Engineer: The target is a YkgJ family cysteine cluster protein from Aminobacteriaceae, possibly a single domain of it: MTPAHEALPWWSEGLRFGCFGCGRCCRWGPGAVFFSEEEGRAVVEFLGIDPSDFKRRFVTMRWGSPSFAERSNGHCVFYDAGSARCLIYAVRPEQCRSFPFWPELLQSRAAWDAEARRCPGMNEGPLRSAAEIEEWTRSARNWLAAREGGR

The starting design is a 66-residue minibinder: QEPLYRVVVEDEKGVHGADVDDDGEVILRPVSAAKRMSRRRALTMALYIRERPAYAKLSVRLEEVR

Here is the predicted structure of the unmutated complex.
């Protein structure tokens, strides 16, 4: 049971994170990668492809919303196994950009630590202040809210 | 061989398995009947569920399937 008084979050002194660009979060079934219309257009422009090809080759539906497709081995369609990198890193959606500062991972130190065993950039790199973490968490909520608004 | 996960929600009636259907609606069911999925899919689904107004104040978590 959470105490009745307001308490500082367990991450109130900040957390270290720096993305290694290693593509590990793209592998083994990323599940759903949601994107706004603007983000989809950015990917189309970045890849230099026809929007209809983008939809046909790279998009599927998840939980009533467009999501990046997954290859048969469960990897995100934009993960390149040869380079072990995301092919669209520079224009990746806010969902990917805000990772690992998702509310679900921040709910407890145990949740954070479990994911840190999989993401080598967690607990590494620059210290992210509590204020910065709150902003990235708000960003994660925004991509979900934009999805619902387009429902 | 990667472990599988399910999403679990706790409310005043107890602990339930949670899935999301093709229309985006949250479906509660017995924990043993919840879909087994990759960790990342479960994490994304938990985040999705947690942001639904009806679930905003409930415990939503991942449970590893053994």
């Amino acid at each position: 049971m959470t105490p009745a008084h307001e308490a500082l979050p367990w991450w109130s002194e900040g957390l270290r994170f720096g993305c290694f660009g290693c593509g590990r979060c793209c592998r083994w079934g990323p599940g759903a990668v949601f994107f706004s219309e603007e983000e989809g257009r950015a990917v189309v422009e970045f890849l230099g492809i026809d929007p209809s090809d983008f939809k046909r080759r790279f998009v599927t539906m998840r939980w009533g919303s467009p999501s990046f497709a997954e290859r048969s081995n469960g990897h995100c369609v934009f993960y390149d196994a040869g380079s072990a990198r995301c092919l669209i890193y520079a224009v990746r959606p806010e969902q990917c950009r805000s990772f690992p500062f998702w509310p679900e991972l921040l709910q407890s130190r145990a949740a954070w630590d479990a994911e840190a065993r999989r993401c080598p950039g967690m607990n590494e790199g620059p210290l992210r202040s509590a204020a910065e973490i709150e902003e990235w968490t708000r960003s994660a909520r925004n991509w979900l809210a934009a999805r619902e608004g387009g429902r | 061989q990667e472990p599988l996960y399910r999403v679990v929600v706790e409310d005043e009636k107890g602990v339930h398995g949670a899935d999301v259907d093709d229309d985006g609606e949250v479906i509660l069911r017995p924990v043993s009947a919840a879909k087994r999925m990759s960790r990342r899919r479960a994490l994304t689904m938990a985040l999705y569920i947690r942001e639904r107004p009806a679930y905003a104040k409930l415990s939503v978590r991942l449970e590893e399937v053994r």

How does it sit?

Analyst: Every structure and binding outcome here is a prediction, with nothing measured. The binder leads with its first helix. R39 and R40 form salt bridges with target E115, L43 and L47 lie against target W102, and T44, M45 and Y48 gather around target W63. Outside the helix, binder D22 makes a backbone hydrogen bond with target G64.

Engineer: Is there any binding benefit from L47Y with R52Q?

Analyst: No predicted benefit, no harm, so neither is kept. The tyrosine stays against target W102 and adds hydrogen bonds to W143 and the A140 backbone, but leaves P103 and L144. Binder position 52, in a loop, loses both its salt bridge with target E148 and its unfavorable proximity to R147. The gains and losses may cancel.

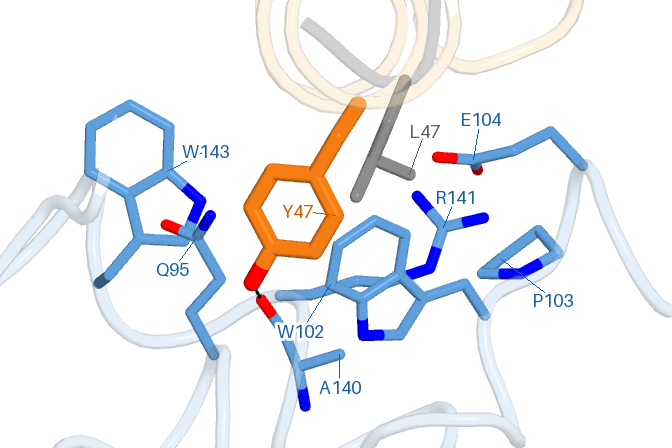
L47Y beside target W102, A140 and W143, with the old side chain gray, the new one orange and target residues blue. The close-ups each come from a single predicted structure, whose polar contacts are dashed; some don't hold up in repeat predictions, and the text doesn't count them.

Engineer: Do Y5W and R61E bring about stronger binding than the working design's?

Analyst: No; predicted binding roughly matches it, and both are dropped. On the binder's first strand, tryptophan gives up the tyrosine's hydrogen bond to target R118. Position 61, on the fourth strand, goes from grazing target E104 to no lasting contact. Both positions seem peripheral.

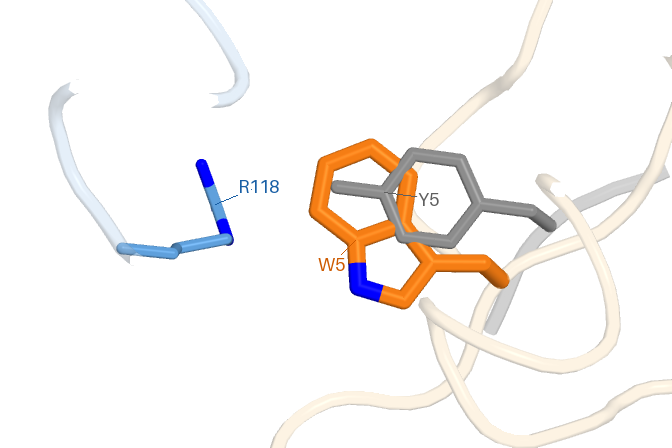
Y5W near target R118.

Engineer: Are L43I and M45I deleterious to binding?

Analyst: Yes, severely so in the prediction, and both are discarded. Binder L43 was nestled against target W102, E104 and L105, and M45 against W63; now the complex cannot be placed reliably. Isoleucine branches close to the backbone, which may suit this helix poorly, though neither mutation can be blamed individually.

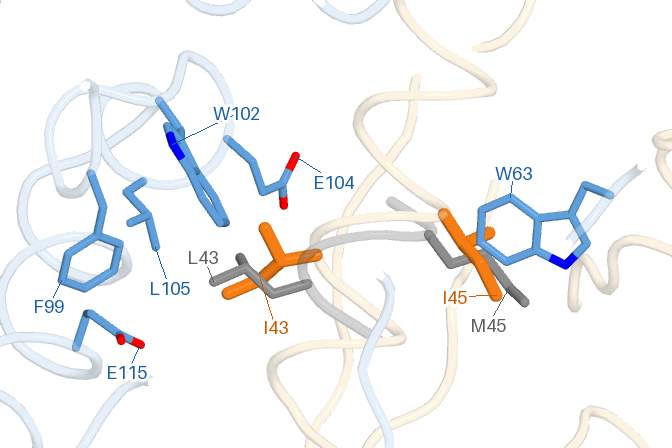
L43I and M45I among target W63, W102, E104 and L105.

Engineer: Does the D23W, G24I, R40P candidate hold on to the target more tightly?

Analyst: Seemingly not; its predicted grip loosens drastically, with no dependable binding arrangement, so it is set aside. Proline removes the arginine that paired with target E115 and may distort the helix. The other mutations put bulk where the binder only skimmed target W63 and G64. Any of them could be responsible.

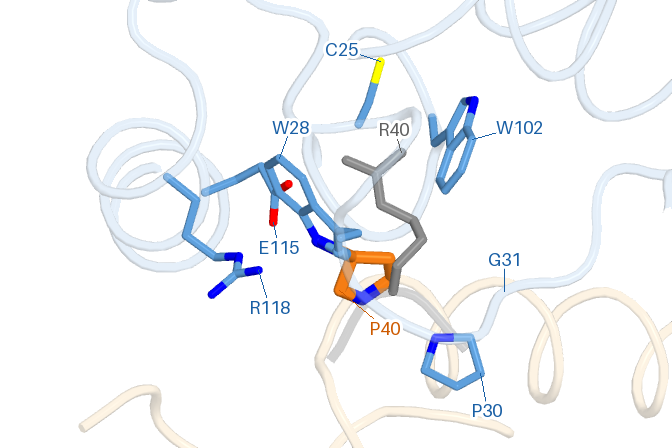
R40P near target C25, P30 and E115.

Engineer: Any binding benefit from V20I, D22E and E51F?

Analyst: Neither benefit nor harm is predicted, and none is retained. Binder I20, on the second strand, still meets target W63. E22 preserves the bond to target G64, as one would expect of a backbone interaction. F51 rests against target R141 and L144, perhaps making up for the lost salt bridge with R141.

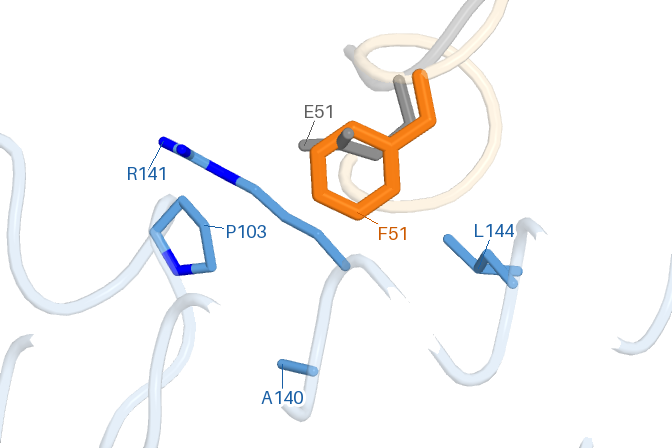
E51F beside target R141 and L144.

Engineer: Do E2N and D23L bring about stronger binding?

Analyst: No; computed binding is about level, so the working design stands. Both are in binder loops. Asparagine loosens position 2's contact with target W28, while leucine, like the aspartate before it, only brushes target W63 and G64.

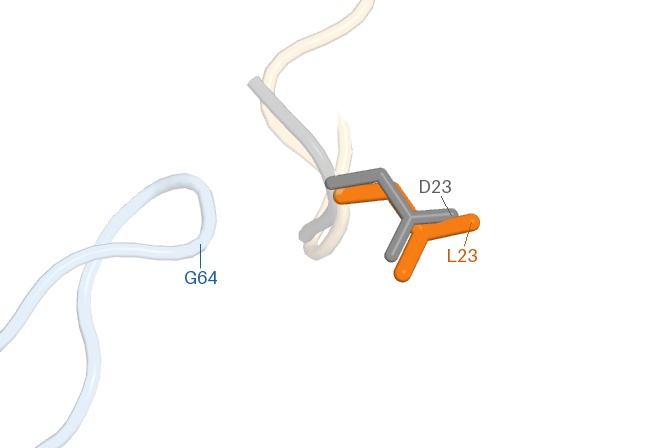
D23L near target G64.

Engineer: Are D23A and R41Q deleterious?

Analyst: No, the pair is predicted to be neutral and is not adopted. Binder position 23 stays marginal. R41 lay against target G31 and W63 and paired with E70, but also sat near the positive R62. Glutamine sheds the attraction and the repulsion together, and settles against target P30.

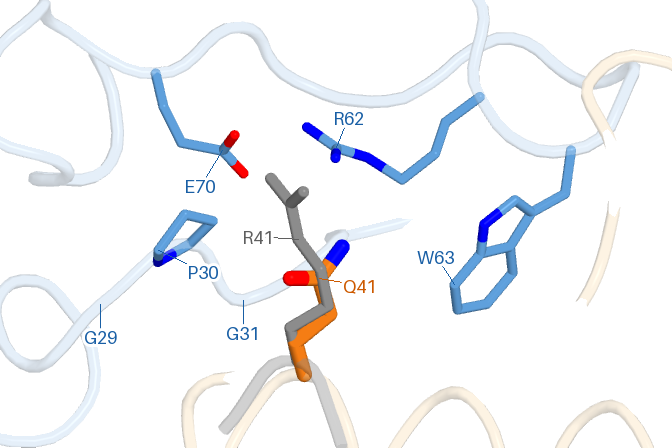
R41Q among target P30, G31, R62, W63 and E70.

Engineer: Does the D23K, L47K candidate hold on more tightly?

Analyst: Seemingly yes, by prediction, and it becomes the working design. K47 keeps the leucine's contact with target W102, reaches E104 and hydrogen-bonds to the A140 backbone. A flexible chain with a charged tip plausibly suits this partly aromatic, partly acidic site. K23 hardly engages the target, but the two mutations share the result.

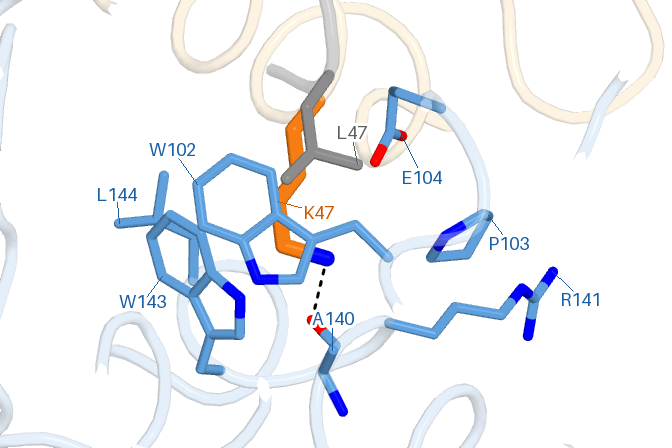
L47K beside target W102, E104 and A140.

Engineer: Any binding benefit from E51N?

Analyst: Yes, a predicted benefit, and it is carried forward. The binder's glutamate had already lost its salt bridge with target R141 and only leaned on L144. Asparagine touches both, while binder T44 gains a hydrogen bond to the target's A32 backbone. A short, neutral side chain may let the helix seat better.

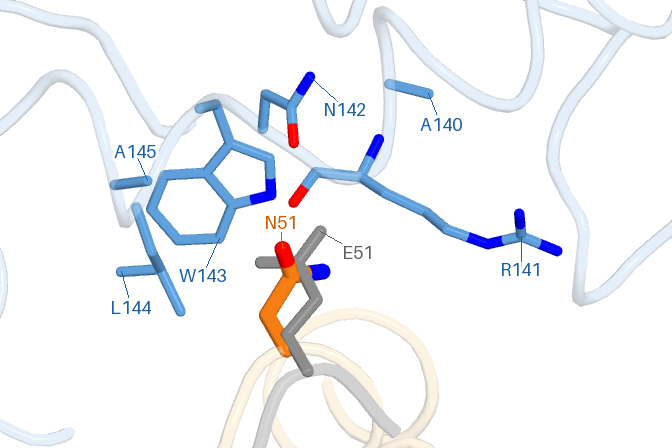
E51N beside target R141 and L144.

Engineer: Does R41I bring about stronger binding?

Analyst: No, predicted binding weakens, so the arginine stays. Isoleucine keeps contact with target P30 but loses the backbone bond to it, along with G31, W63 and the E70 salt bridge. Binder T44's bond to target A32 goes too. Since glutamine was tolerated earlier, the branched shape is a likelier cause than the missing charge.

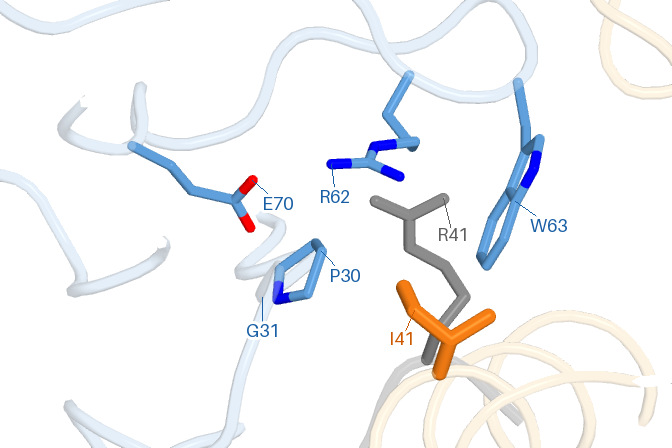
R41I near target P30, G31, W63 and E70.

Engineer: Are R39Y, R40Y and L43K deleterious?

Analyst: Yes, strongly deleterious in the prediction, and none is kept. Both binder arginines lose their salt bridges with target E115. Y39 hydrogen-bonds to it instead, and Y40 shifts toward target W28 and R118. K43 supplies a replacement bridge, but brings charge against the hydrophobic W102 and L105 of the target, which may add to the cost.

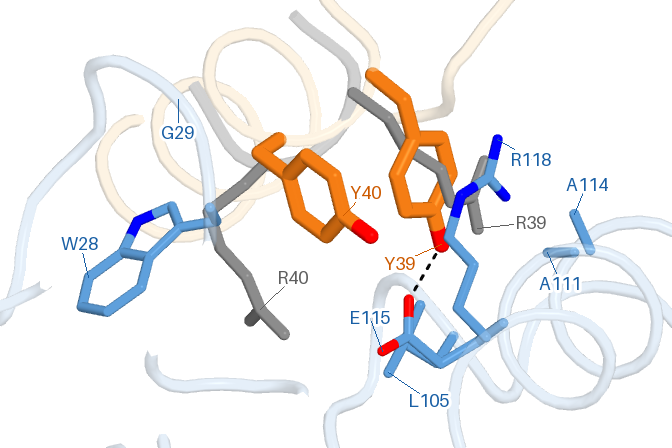
R39Y and R40Y near target W28, E115 and R118.

Engineer: Does the V20A, Y48F candidate hold on more tightly?

Analyst: Seemingly yes; the predicted grip improves, and both join the working design. Binder A20 still touches target W63. F48 keeps the tyrosine's contacts with target F34 and W63 while losing its hydrogen bond to the W63 backbone. Trimming may improve the fit around that tryptophan, but the contacts alone don't explain the gain.

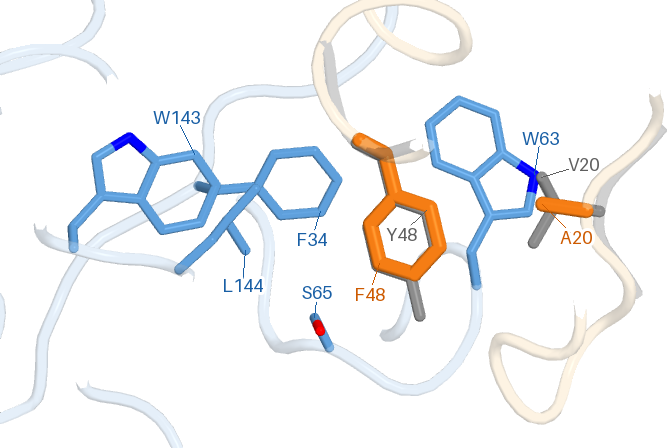
Y48F and V20A around target F34 and W63.

Engineer: Any binding benefit from E2W?

Analyst: None. It's a predicted liability and is dropped. The binder's glutamate only grazed target W28, whereas tryptophan lies against both W28 and R118, so added contact is no guarantee of improvement. Losing a negative charge near the target's arginine might matter, although asparagine was tolerated here earlier.

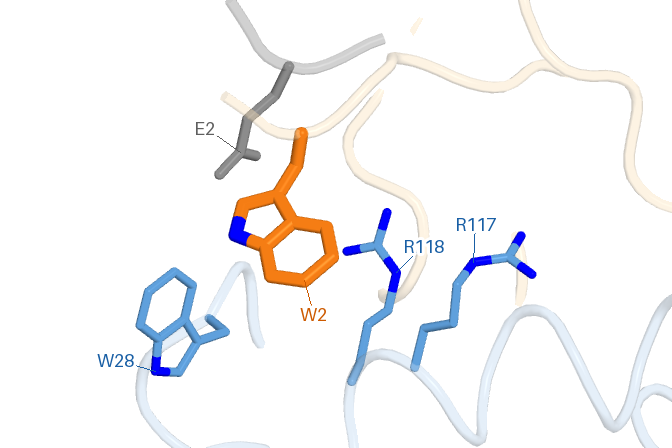
E2W beside target W28 and R118.

Engineer: Do E2L, A20M and N51D bring about stronger binding?

Analyst: No, computed binding weakens, and the working design is unchanged. Binder L2 has no lasting contact, and M20 still meets target W63. D51 leaves target L144 and puts a negative charge near E104, while binder T44 loses its bond to target A32. Repulsion is plausible, but this candidate cannot separate the mutations.

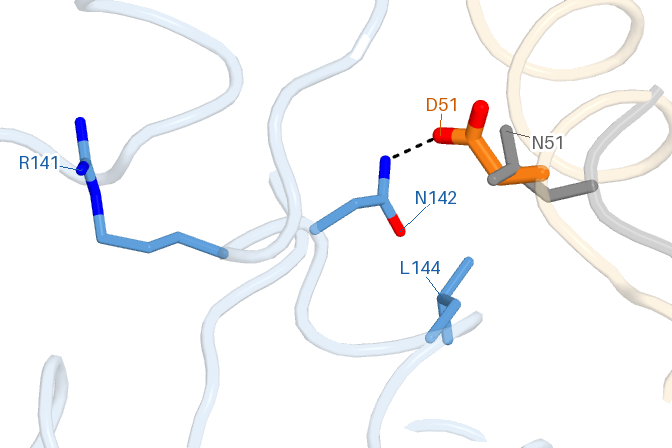
N51D near target R141, N142 and L144.

Engineer: Are R40Q and F48V deleterious?

Analyst: No, they are neutral in the prediction, and are not taken up. Binder Q40 trades the salt bridge with target E115 for a hydrogen bond to R118, and V48 still reaches target F34 and W63. In this combination, neither the charge at 40 nor the ring at 48 appears essential.

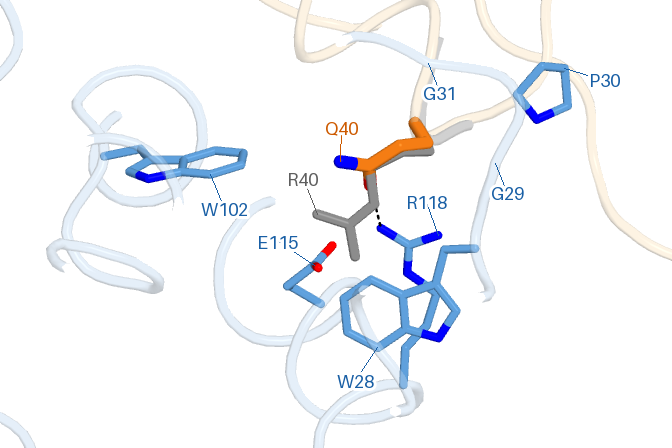
R40Q among target W28, G31, E115 and R118.

Engineer: Does the A20V, G24V candidate hold on more tightly?

Analyst: Seemingly not; its predicted grip is far looser, so both are discarded. Binder G24, on the third strand, made a backbone hydrogen bond with target W63. Valine replaces that with side-chain contact, and binder D22's bond to target G64 disappears too. Earlier designs accommodated valine at 20, so I suspect crowding at 24.

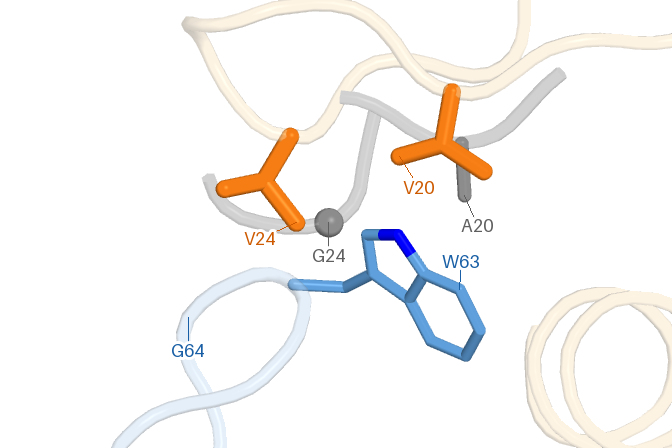
G24V and A20V beside target W63 and G64.

Engineer: Any binding benefit from R41M, M45L and R52Q?

Analyst: Yes, a benefit is predicted, and all are kept. Binder M41 lies along target P30, G31 and W63, with a backbone bond to P30. It gives up the E70 salt bridge but escapes the repulsion from R62, and its unbranched chain may fit where isoleucine struggled. L45 maintains contact with target W63, and position 52 stays clear of the target. The credit belongs to the set.

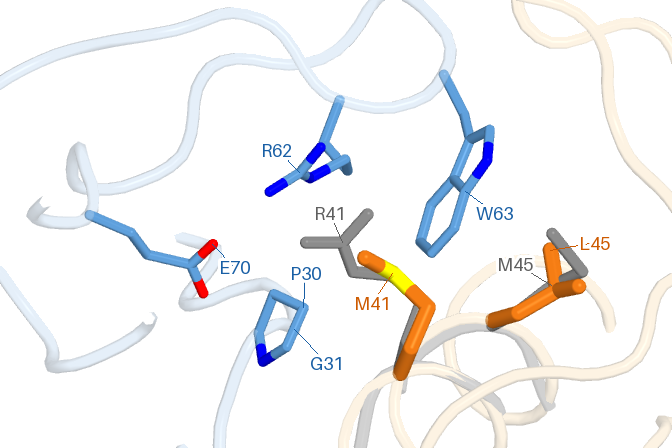
R41M and M45L near target P30, G31, R62 and W63.

Engineer: Does N51D alone bring about stronger binding?

Analyst: No, predicted binding weakens, and the asparagine stays. It rested against target L144, whereas aspartate only skims that residue and its neighbors. The two are similar in size, which suggests negative charge is unwelcome here despite the nearby target R141.

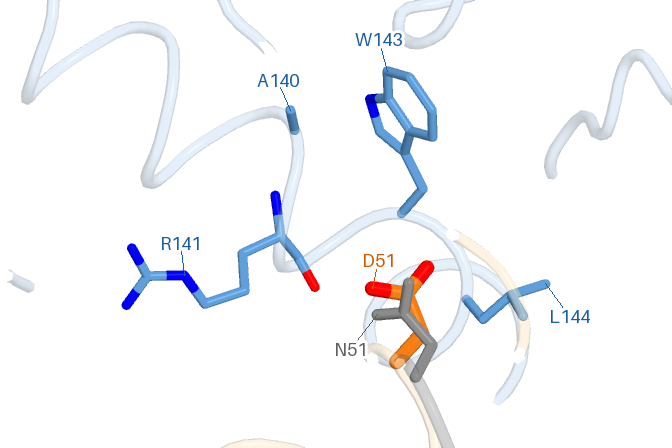
N51D near target A140, R141, W143 and L144.

Engineer: Are R39Q and F48Y deleterious?

Analyst: Yes, they are predicted to be deleterious, and neither is kept. Binder R39 paired with target E115, hydrogen-bonded to the A111 backbone and lay against A114 and R118; glutamine scarcely reaches any of them. Y48 regains its bond to the target's W63 backbone. Losing the arginine is a plausible cause, though the tyrosine may contribute.

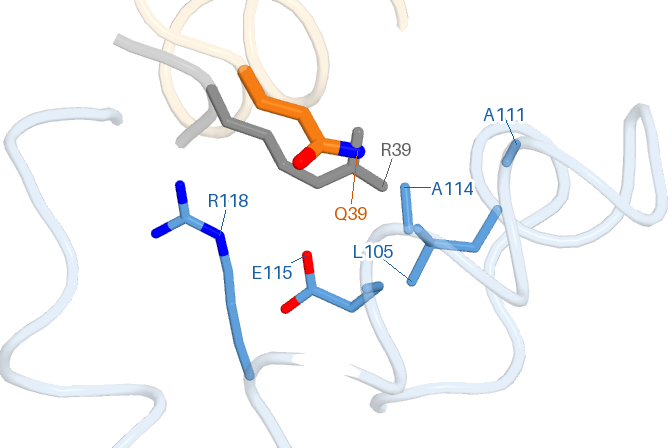
R39Q near target A111, A114, E115 and R118.

Engineer: Which design comes out best overall?

Analyst: The one carrying V20A, D23K, R41M, M45L, L47K, Y48F, E51N and R52Q. It has a confidently modelled interface and is predicted to bind far better than the start: QEPLYRVVVEDEKGVHGADADDKGEVILRPVSAAKRMSRRMALTLAKFIRNQPAYAKLSVRLEEVR

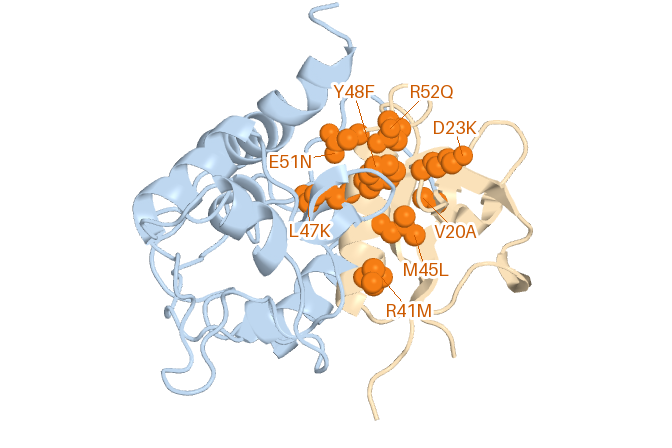
The final complex, with the target pale blue, the binder pale orange and side chains that differ from the start as orange spheres.

Engineer: So what does this target want from a binder?

Analyst: The predictions favor a hydrophobic surround for target W63, made of binder A20, M41, L45 and F48. Beside it, glycine at 24 appears to leave room for backbone bonds from positions 22 and 24 to target G64 and W63, while binder T44 bonds to the target's A32 backbone.

Along the helix, they favor arginine at 39 facing target E115, with position 40 more forgiving. Leucine at 43 meets target L105, lysine at 47 spans target W102 and E104, and binder R50 also pairs with E104. Neutral asparagine suits position 51, against target L144.

The clearest things to avoid are isoleucine at 41, aspartate at 51 and tryptophan at 2, each predicted to weaken binding alone. Bulk at 24, proline at 40, tyrosines at 39 and 40, lysine at 43 and isoleucines at 43 and 45 also look risky, though that evidence comes only from combined mutations.